Scientist: The target is 3-dehydroquinate dehydratase from Rhodobacterales, with this sequence: MKIGTVGAEGRGETDRLISQAAARLEEEGLRLSGIIKVLQDQPEGSHHCDMDVRVLPSDKTIRITQSLGQGSTGCRLNPAAIADAVASVEAEACTGLSDKADLFVLNKFGPEESEGRGFRTAIATALEQDIPVLVGMSGGADNKTAFAEFSAGLAEALPADVDAIVAWCLDAHRK

The starting design is a 70-residue minibinder: SRIIDLVLGNPYADPRILRKYLTEEIDGLTRDQLEIVKEYLHFQMYEADADDDGDILEALYKMVEAKLAQ

The two are predicted to dock like this:
């Protein structure tokens, strides 16, 4: 059983690295489960708060953000959309039960997961099935401590480098 | 309140300024305002890197969660 983590400096860098690694792994033929951020150029008319996640392996996307209202440039995560994403990740696991995923990917382990909510159960389920896990880490010392306890200290911190992340995932999926 | 005006006007407000305003104003926020600030901080943490800004945002998120639990 293998767990790899990524935590990169820079706004959005962890998400970019994980989504790029996931795309390359799919090109290599791996079946992925979990959730990644959709990487998009900002087309004309899109809102800067627009953040979508993709529920792997399908093309289903969920908008997980919302604005704070008309005239506001502020953003917040949408708790109902996050709950829908969690349910969708769990439903995709059931749909593919005859074909075990090669790798589970979570773009961000953050404060909800630290508190035992969010995607924490989905990660545990993957680990119980001996599926290797790739996790993006949110900042914060308490979040890192919570993840270390959750992973029983068995996680490997990976370099913030797409090639290194992909190589690790390919090795981990061979078991 | 300054914290509410700040989050409404800035998707990526400086965590040090967020800390100042929230520390000063948290006892005066309604539950609806606390939920807005919590979800805003969660958004910022989703985007934050794994450095000092993440530590500040984490502490603020926990402060708001603790207040909501009262």
């Amino acid at each position: 059983m293998k767990i790899g983590t990524v935590g990169a400096e820079g706004r959005g860098e962890t998400d970019r690295l994980i989504s790029q690694a996931a795309a390359r792994l799919e090109e290599e033929g791996l079946r992925l489960s979990g959730i990644i951020k959709v990487l998009q150029d900002q087309p004309e008319g899109s809102h800067h708060c627009d953040m979508d996640v993709r529920v792997l392996p399908s093309d289903k996307t969920i908008r997980i953000t919302q604005s704070l209202g008309q005239g506001s440039t502020g953003c917040r995560l949408n708790p109902a959309a996050i709950a829908d994403a969690v349910a969708s990740v769990e439903a995709e696991a059931c749909t593919g039960l005859s074909d075990k995923a090669d790798l589970f990917v979570l773009n961000k382990f953050g404060p909800e997961e630290s508190e035992g909510r969010g995607f924490r159960t989905a990660i545990a389920t993957a680990l119980e099935q001996d599926i290797p896990v790739l996790v993006g880490m949110s900042g914060g010392a308490d979040n890192k401590t919570a993840f270390a306890e959750f992973s029983a200290g068995l996680a490997e911190a990976l370099p913030a480098d797409v090639d290194a992340i992909v190589a690790w995932c390919l090795d981990a999926h061979r078991k | 309140s300054r914290i509410i005006d700040l989050v409404l006007g800035n998707p990526y407000a400086d965590p040090r300024i967020l800390r100042k305003y929230l520390t000063e104003e948290i006892d005066g926020l309604t539950r609806d305002q606390l939920e807005i600030v919590k979800e805003y901080l969660h958004f910022q943490m989703y985007e934050a890197d794994a450095d000092d800004d993440g530590d500040i945002l984490e502490a603020l998120y926990k402060m708001v969660e603790a207040k909501l639990a009262q």

Where do the two meet?

Colleague: Helix 3 of the binder supplies much of the interface. Its H42, F43, M45 and Y46 lie across a largely nonpolar patch that includes target M51, I64, L77 and P111, bordered by the target's charged R76, K108 and E112. Binder helix 1 meets the target loop from L68 to G74, the loop after helix 3 reaches target E9 and G10, and helix 4 sits against target G140 to N143. All the structures are models, and each binding outcome is predicted from them rather than measured.

Scientist: What happens with H42D, in the binder's helix 3?

Colleague: It is computed to be neutral, so the starting design remains the running best. The histidine rests against target L77, P111 and E112. Aspartate gives up that packing and puts a negative charge near E112, while binder F43 loses touch with target L77. The contacts don't explain why this costs so little, though perhaps histidine contributes little to begin with.

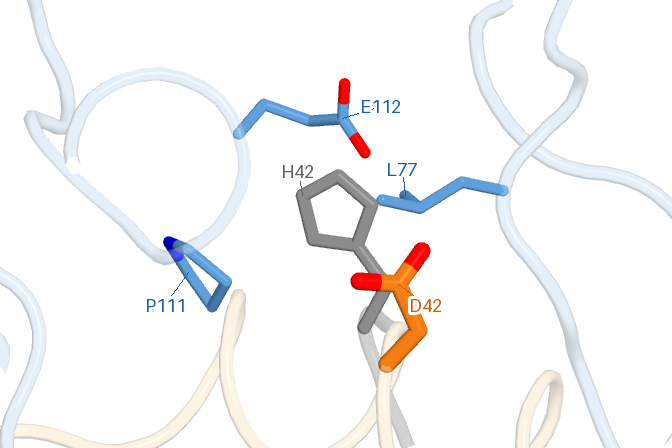
Binder substitution H42D is shown with the old side chain in gray, the new one in orange, and target L77, P111 and E112 in blue. Dashes in these pictures mark polar contacts in a single prediction; a bond that most other predictions lack is treated as absent in the text.

Scientist: And H42M at the same position?

Colleague: That candidate is also computed to make no real difference. Methionine is flexible and nonpolar, and it keeps contact with target L77 and E112 but not P111. It appears to be an adequate stand-in with nothing extra to offer, and the histidine stays.

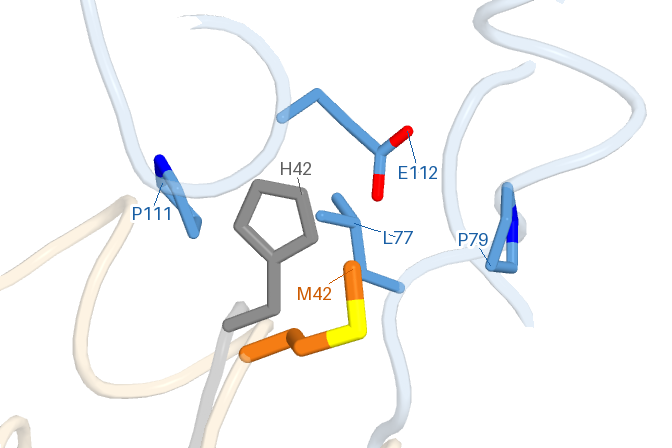
Binder substitution H42M is shown with target L77, P79, P111 and E112.

Scientist: What about H42Y?

Colleague: H42Y is computed to be strongly favorable and becomes the running best. Tyrosine retains the contacts with target L77, P111 and E112. It adds hydrogen bonds to the backbone of P111 and E112, and to the side chains of target E112 and R117. Elsewhere, binder Y46 gains contact with target P111, while binder E47 loses its salt bridge to target K37. The larger aromatic ring plausibly fills this spot better, but this substitution alone can't separate the ring's contribution from the hydroxyl's.

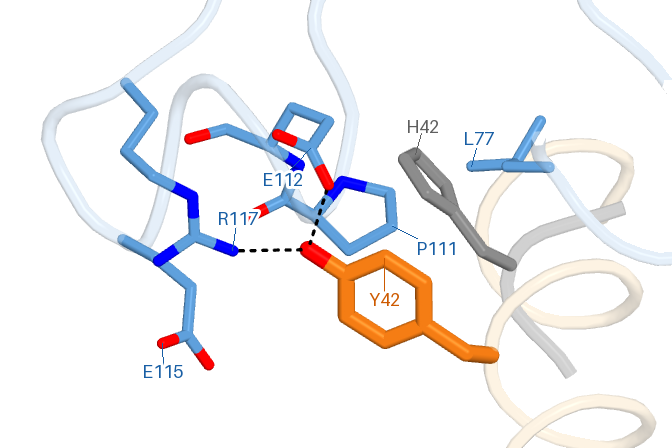
Binder substitution H42Y is shown among target L77, P111, E112, E115 and R117.

Scientist: With Y42 in place, how does G54Q in helix 4 fare?

Colleague: It is computed to be unfavorable and is dropped. The glycine only grazes target G139 and G140, whereas glutamine presses against them. Binder E47 regains its salt bridge to target K37, but binder Y46 loses its hydrogen bond to target N107 and its packing with K108, and binder F43 parts from target L77. Added bulk here may shift the central aromatic residues out of position.

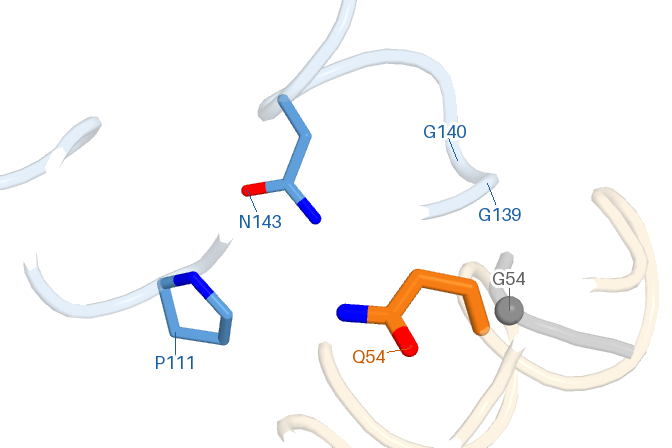
Binder substitution G54Q is shown beside target P111, G139, G140 and N143.

Scientist: What does M45E do, back in helix 3?

Colleague: This substitution is computed to be strongly unfavorable, so methionine stays. Both side chains touch target P111, but their chemistry differs. Methionine offers a nonpolar surface to the proline ring, whereas glutamate brings a charge and gains no partner for it. The likely cost is partly removing water from that carboxylate. Binder P11, Y12 and F43 also lose contact with target C49.

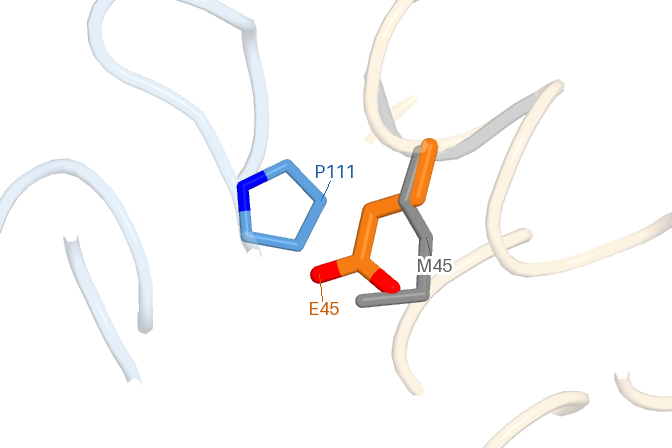
Binder substitution M45E is shown against target P111.

Scientist: And E47W, at the end of that helix?

Colleague: It too is computed to be unfavorable by a wide margin. The glutamate sits near the like charge of target D15, and tryptophan removes that pairing while settling against target K37 and M51. Locally that looks attractive, yet binder Y42 loses its hydrogen bonds to target E112 and R117. Those losses may be a symptom of the bulky ring disturbing how the helix sits, rather than the cause of the penalty. Binder E47 is retained.

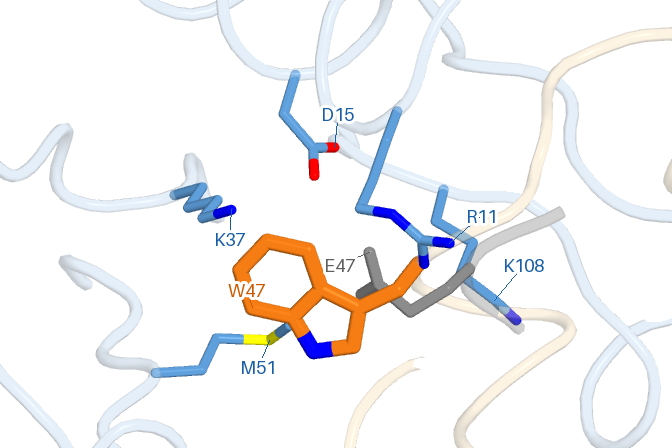
Binder substitution E47W is shown with target R11, D15, K37, M51 and K108.

Scientist: How about I36V, earlier in helix 3?

Colleague: The computed effect is neutral, and the running best keeps isoleucine. Valine is one carbon smaller but still reaches target L68, and no other contact changes. Either branched nonpolar side chain seems sufficient against that leucine.

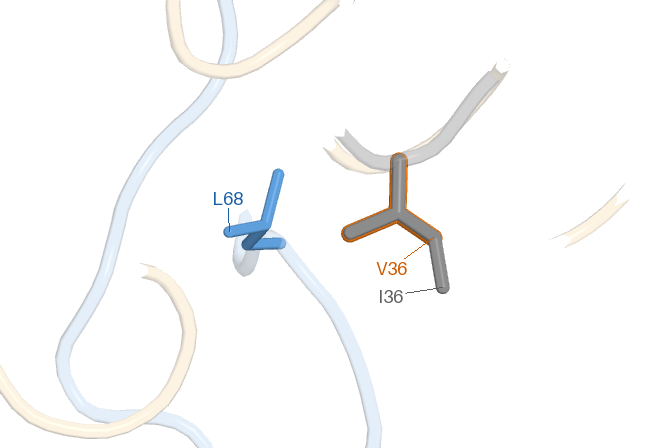
Binder substitution I36V is shown next to target L68.

Scientist: What comes of G54N?

Colleague: G54N is computed to be unfavorable. Where glycine makes only glancing contact, asparagine leans on target G139 and G140 and forms a hydrogen bond to the G139 backbone. However, binder E58 loses its hydrogen bonds to the backbone of target A141 and N143. Together with the glutamine result, this suggests that glycine lets helix 4 approach the target loop closely without straining other contacts. It stays.

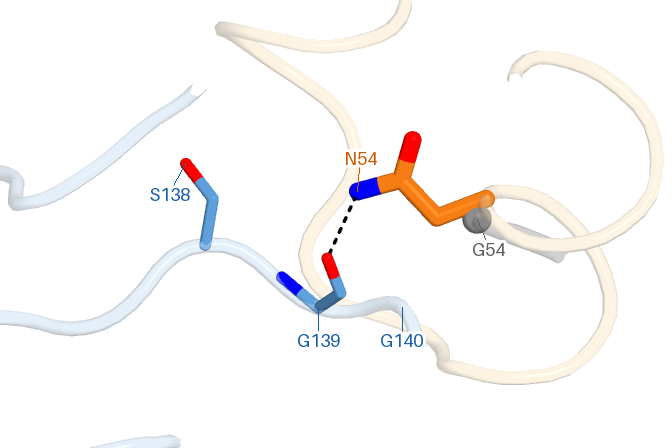
Binder substitution G54N is shown beside target S138, G139 and G140.

Scientist: And A48L, in the loop after helix 3?

Colleague: That candidate is computed to be unfavorable and is set aside. Alanine nestles against target G139, and their backbones share a hydrogen bond. Leucine preserves the bond but loses the packing despite its size, and binder P11, Y12 and F43 lose contact with target C49. A small side chain probably suits this glycine-rich stretch of the target better.

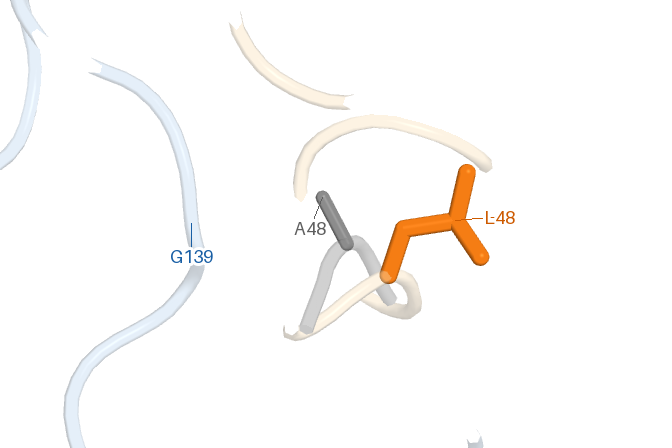
Binder substitution A48L is shown with target G139.

Scientist: What is the outcome for F43L, in helix 3?

Colleague: It is computed to be unfavorable, leaving phenylalanine in place. The ring contacts target C49, T65, C75, R76 and L77. Leucine keeps these apart from C49, which binder P11 and Y12 also lose. Both side chains are hydrophobic, so I infer that the broad, flat ring covers this patch more fully than a smaller branched group can.

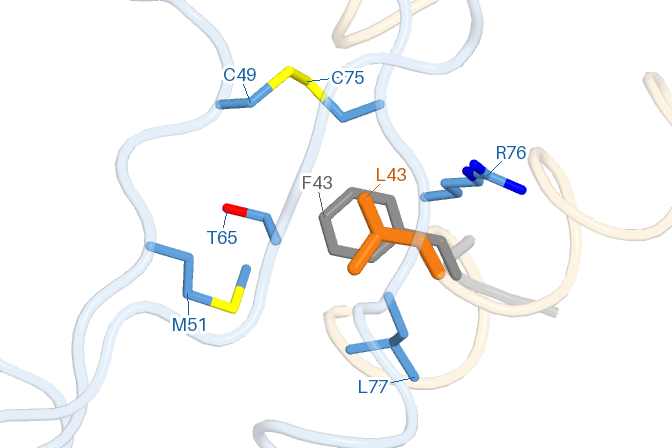
Binder substitution F43L is shown among target C49, M51, T65, C75, R76 and L77.

Scientist: How does N10R do, in the loop after helix 1?

Colleague: It is computed to leave things about level, so it isn't carried forward. Asparagine just brushes target T73. Arginine forms a hydrogen bond to T73, but through its backbone, and its charged group gains no partner. Binder E47 picks up a salt bridge to target K108, with no evident net benefit.

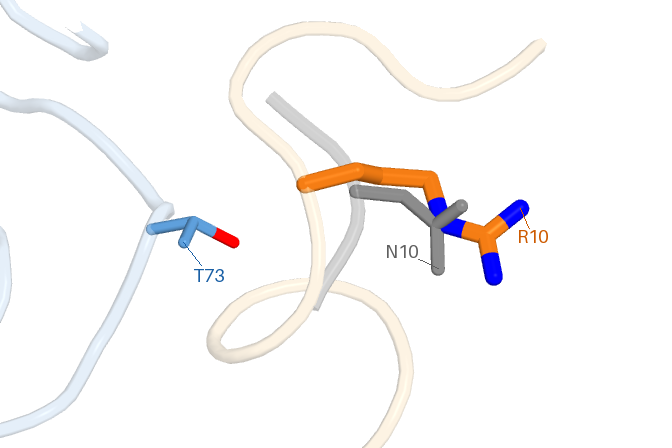
Binder substitution N10R is shown near target T73.

Scientist: And A50S, in the loop leading into helix 4?

Colleague: A50S is computed to be favorable, and it joins H42Y in the running best. Alanine touches target A8 and E9 and shares a backbone hydrogen bond with A8, while serine keeps only the E9 contact. Farther away, binder F43 and E47 gain contact with target M51, binder L8 gains a backbone hydrogen bond with target G74, and binder P11 and Y12 leave target C49. The local contacts don't explain the gain. A small polar residue may suit this loop and let the rest of the binder settle differently.

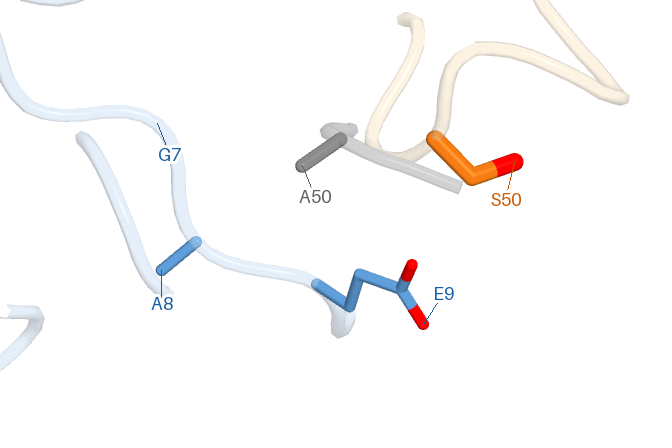
Binder substitution A50S is shown with target G7, A8 and E9.

Scientist: On that background, what does Y42F do?

Colleague: The substitution is computed to be neutral, and tyrosine stays. Phenylalanine keeps the packing with target L77, P111 and E112, but without a hydroxyl it loses the hydrogen bonds to target E112 and R117. This suggests that tyrosine's advantage over histidine comes mainly from the six-membered aromatic ring. Hydrogen bonds at an interface often add little because they replace bonds to water.

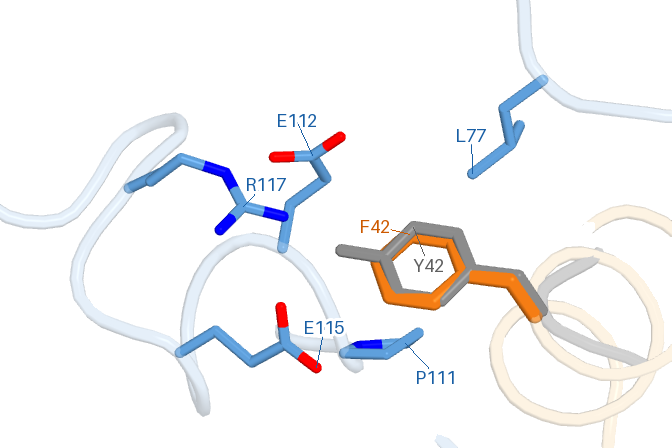
Binder substitution Y42F is shown among target L77, P111, E112, E115 and R117.

Scientist: What about S50T?

Colleague: No appreciable change is computed, so serine is kept. Threonine touches target E9 as serine does, and neighboring binder D49 gains a hydrogen bond to the backbone of target G10. The position apparently accepts either small hydroxyl-bearing side chain.

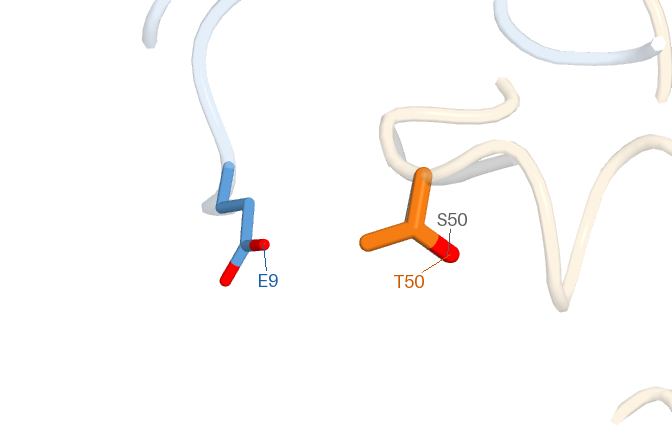
Binder substitution S50T is shown beside target E9.

Scientist: And N10I?

Colleague: It is computed to be neutral as well and is not adopted. Asparagine lies at the fringe of target T73 and G74, and isoleucine only skims T73, while binder V7 loses contact with target L68. With polar, charged and nonpolar residues faring alike, the side chain at binder position 10 probably matters little to the interface.

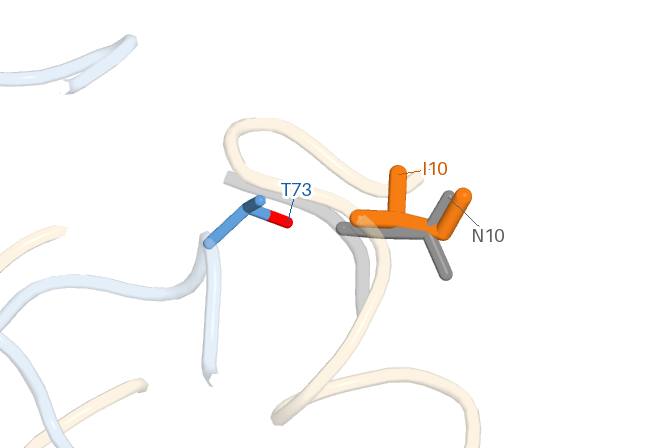
Binder substitution N10I is shown near target T73.

Scientist: Which design comes out best overall?

Colleague: The one carrying H42Y+A50S. It is computed to be far more favorable than the start, and its interface is predicted with confidence. Its sequence is: SRIIDLVLGNPYADPRILRKYLTEEIDGLTRDQLEIVKEYLYFQMYEADSDDDGDILEALYKMVEAKLAQ

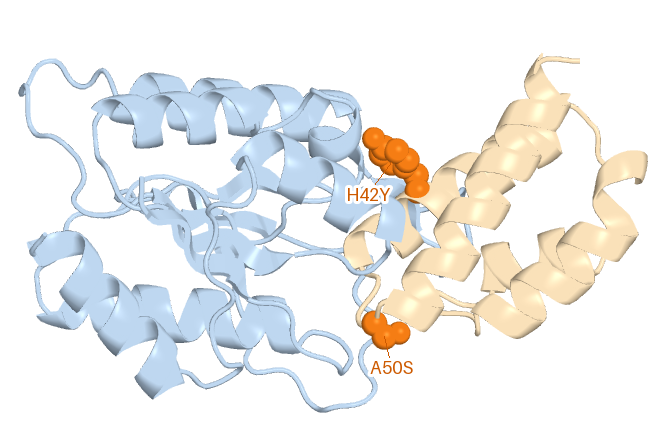
The whole final complex is shown with the target in pale blue, the binder in pale orange, and the side chains changed by H42Y+A50S as orange spheres.

Scientist: So what does this target want from a binder?

Colleague: The predictions favor an aromatic and nonpolar face on helix 3. That means tyrosine or phenylalanine at binder position 42 against target L77, P111 and E112, phenylalanine at 43 against target M51, T65 and C75 to L77, and methionine at 45 against target P111. Binder Y46 also packs broadly and forms a hydrogen bond to target N107, though no substitution tests it.

Around that core, the model shows backbone hydrogen bonds from binder L8 and G9 to the target's S72 to G74 loop, and binder E58 bonding to the backbone of target A141 to N143. Binder E39, E47, D51 and K62 form salt bridges with target R76, K108, K144 and D142, respectively.

Near the target's glycine-rich loops, the predictions prefer small binder residues: alanine at 48, serine or threonine at 50, and glycine at 54. Position 36 accepts isoleucine or valine, and position 10 tolerates varied chemistry. They disfavor a negative charge at 45 and tryptophan at 47 most strongly, followed by leucine at 43 or 48 and an amide side chain at 54, even when it adds local contacts.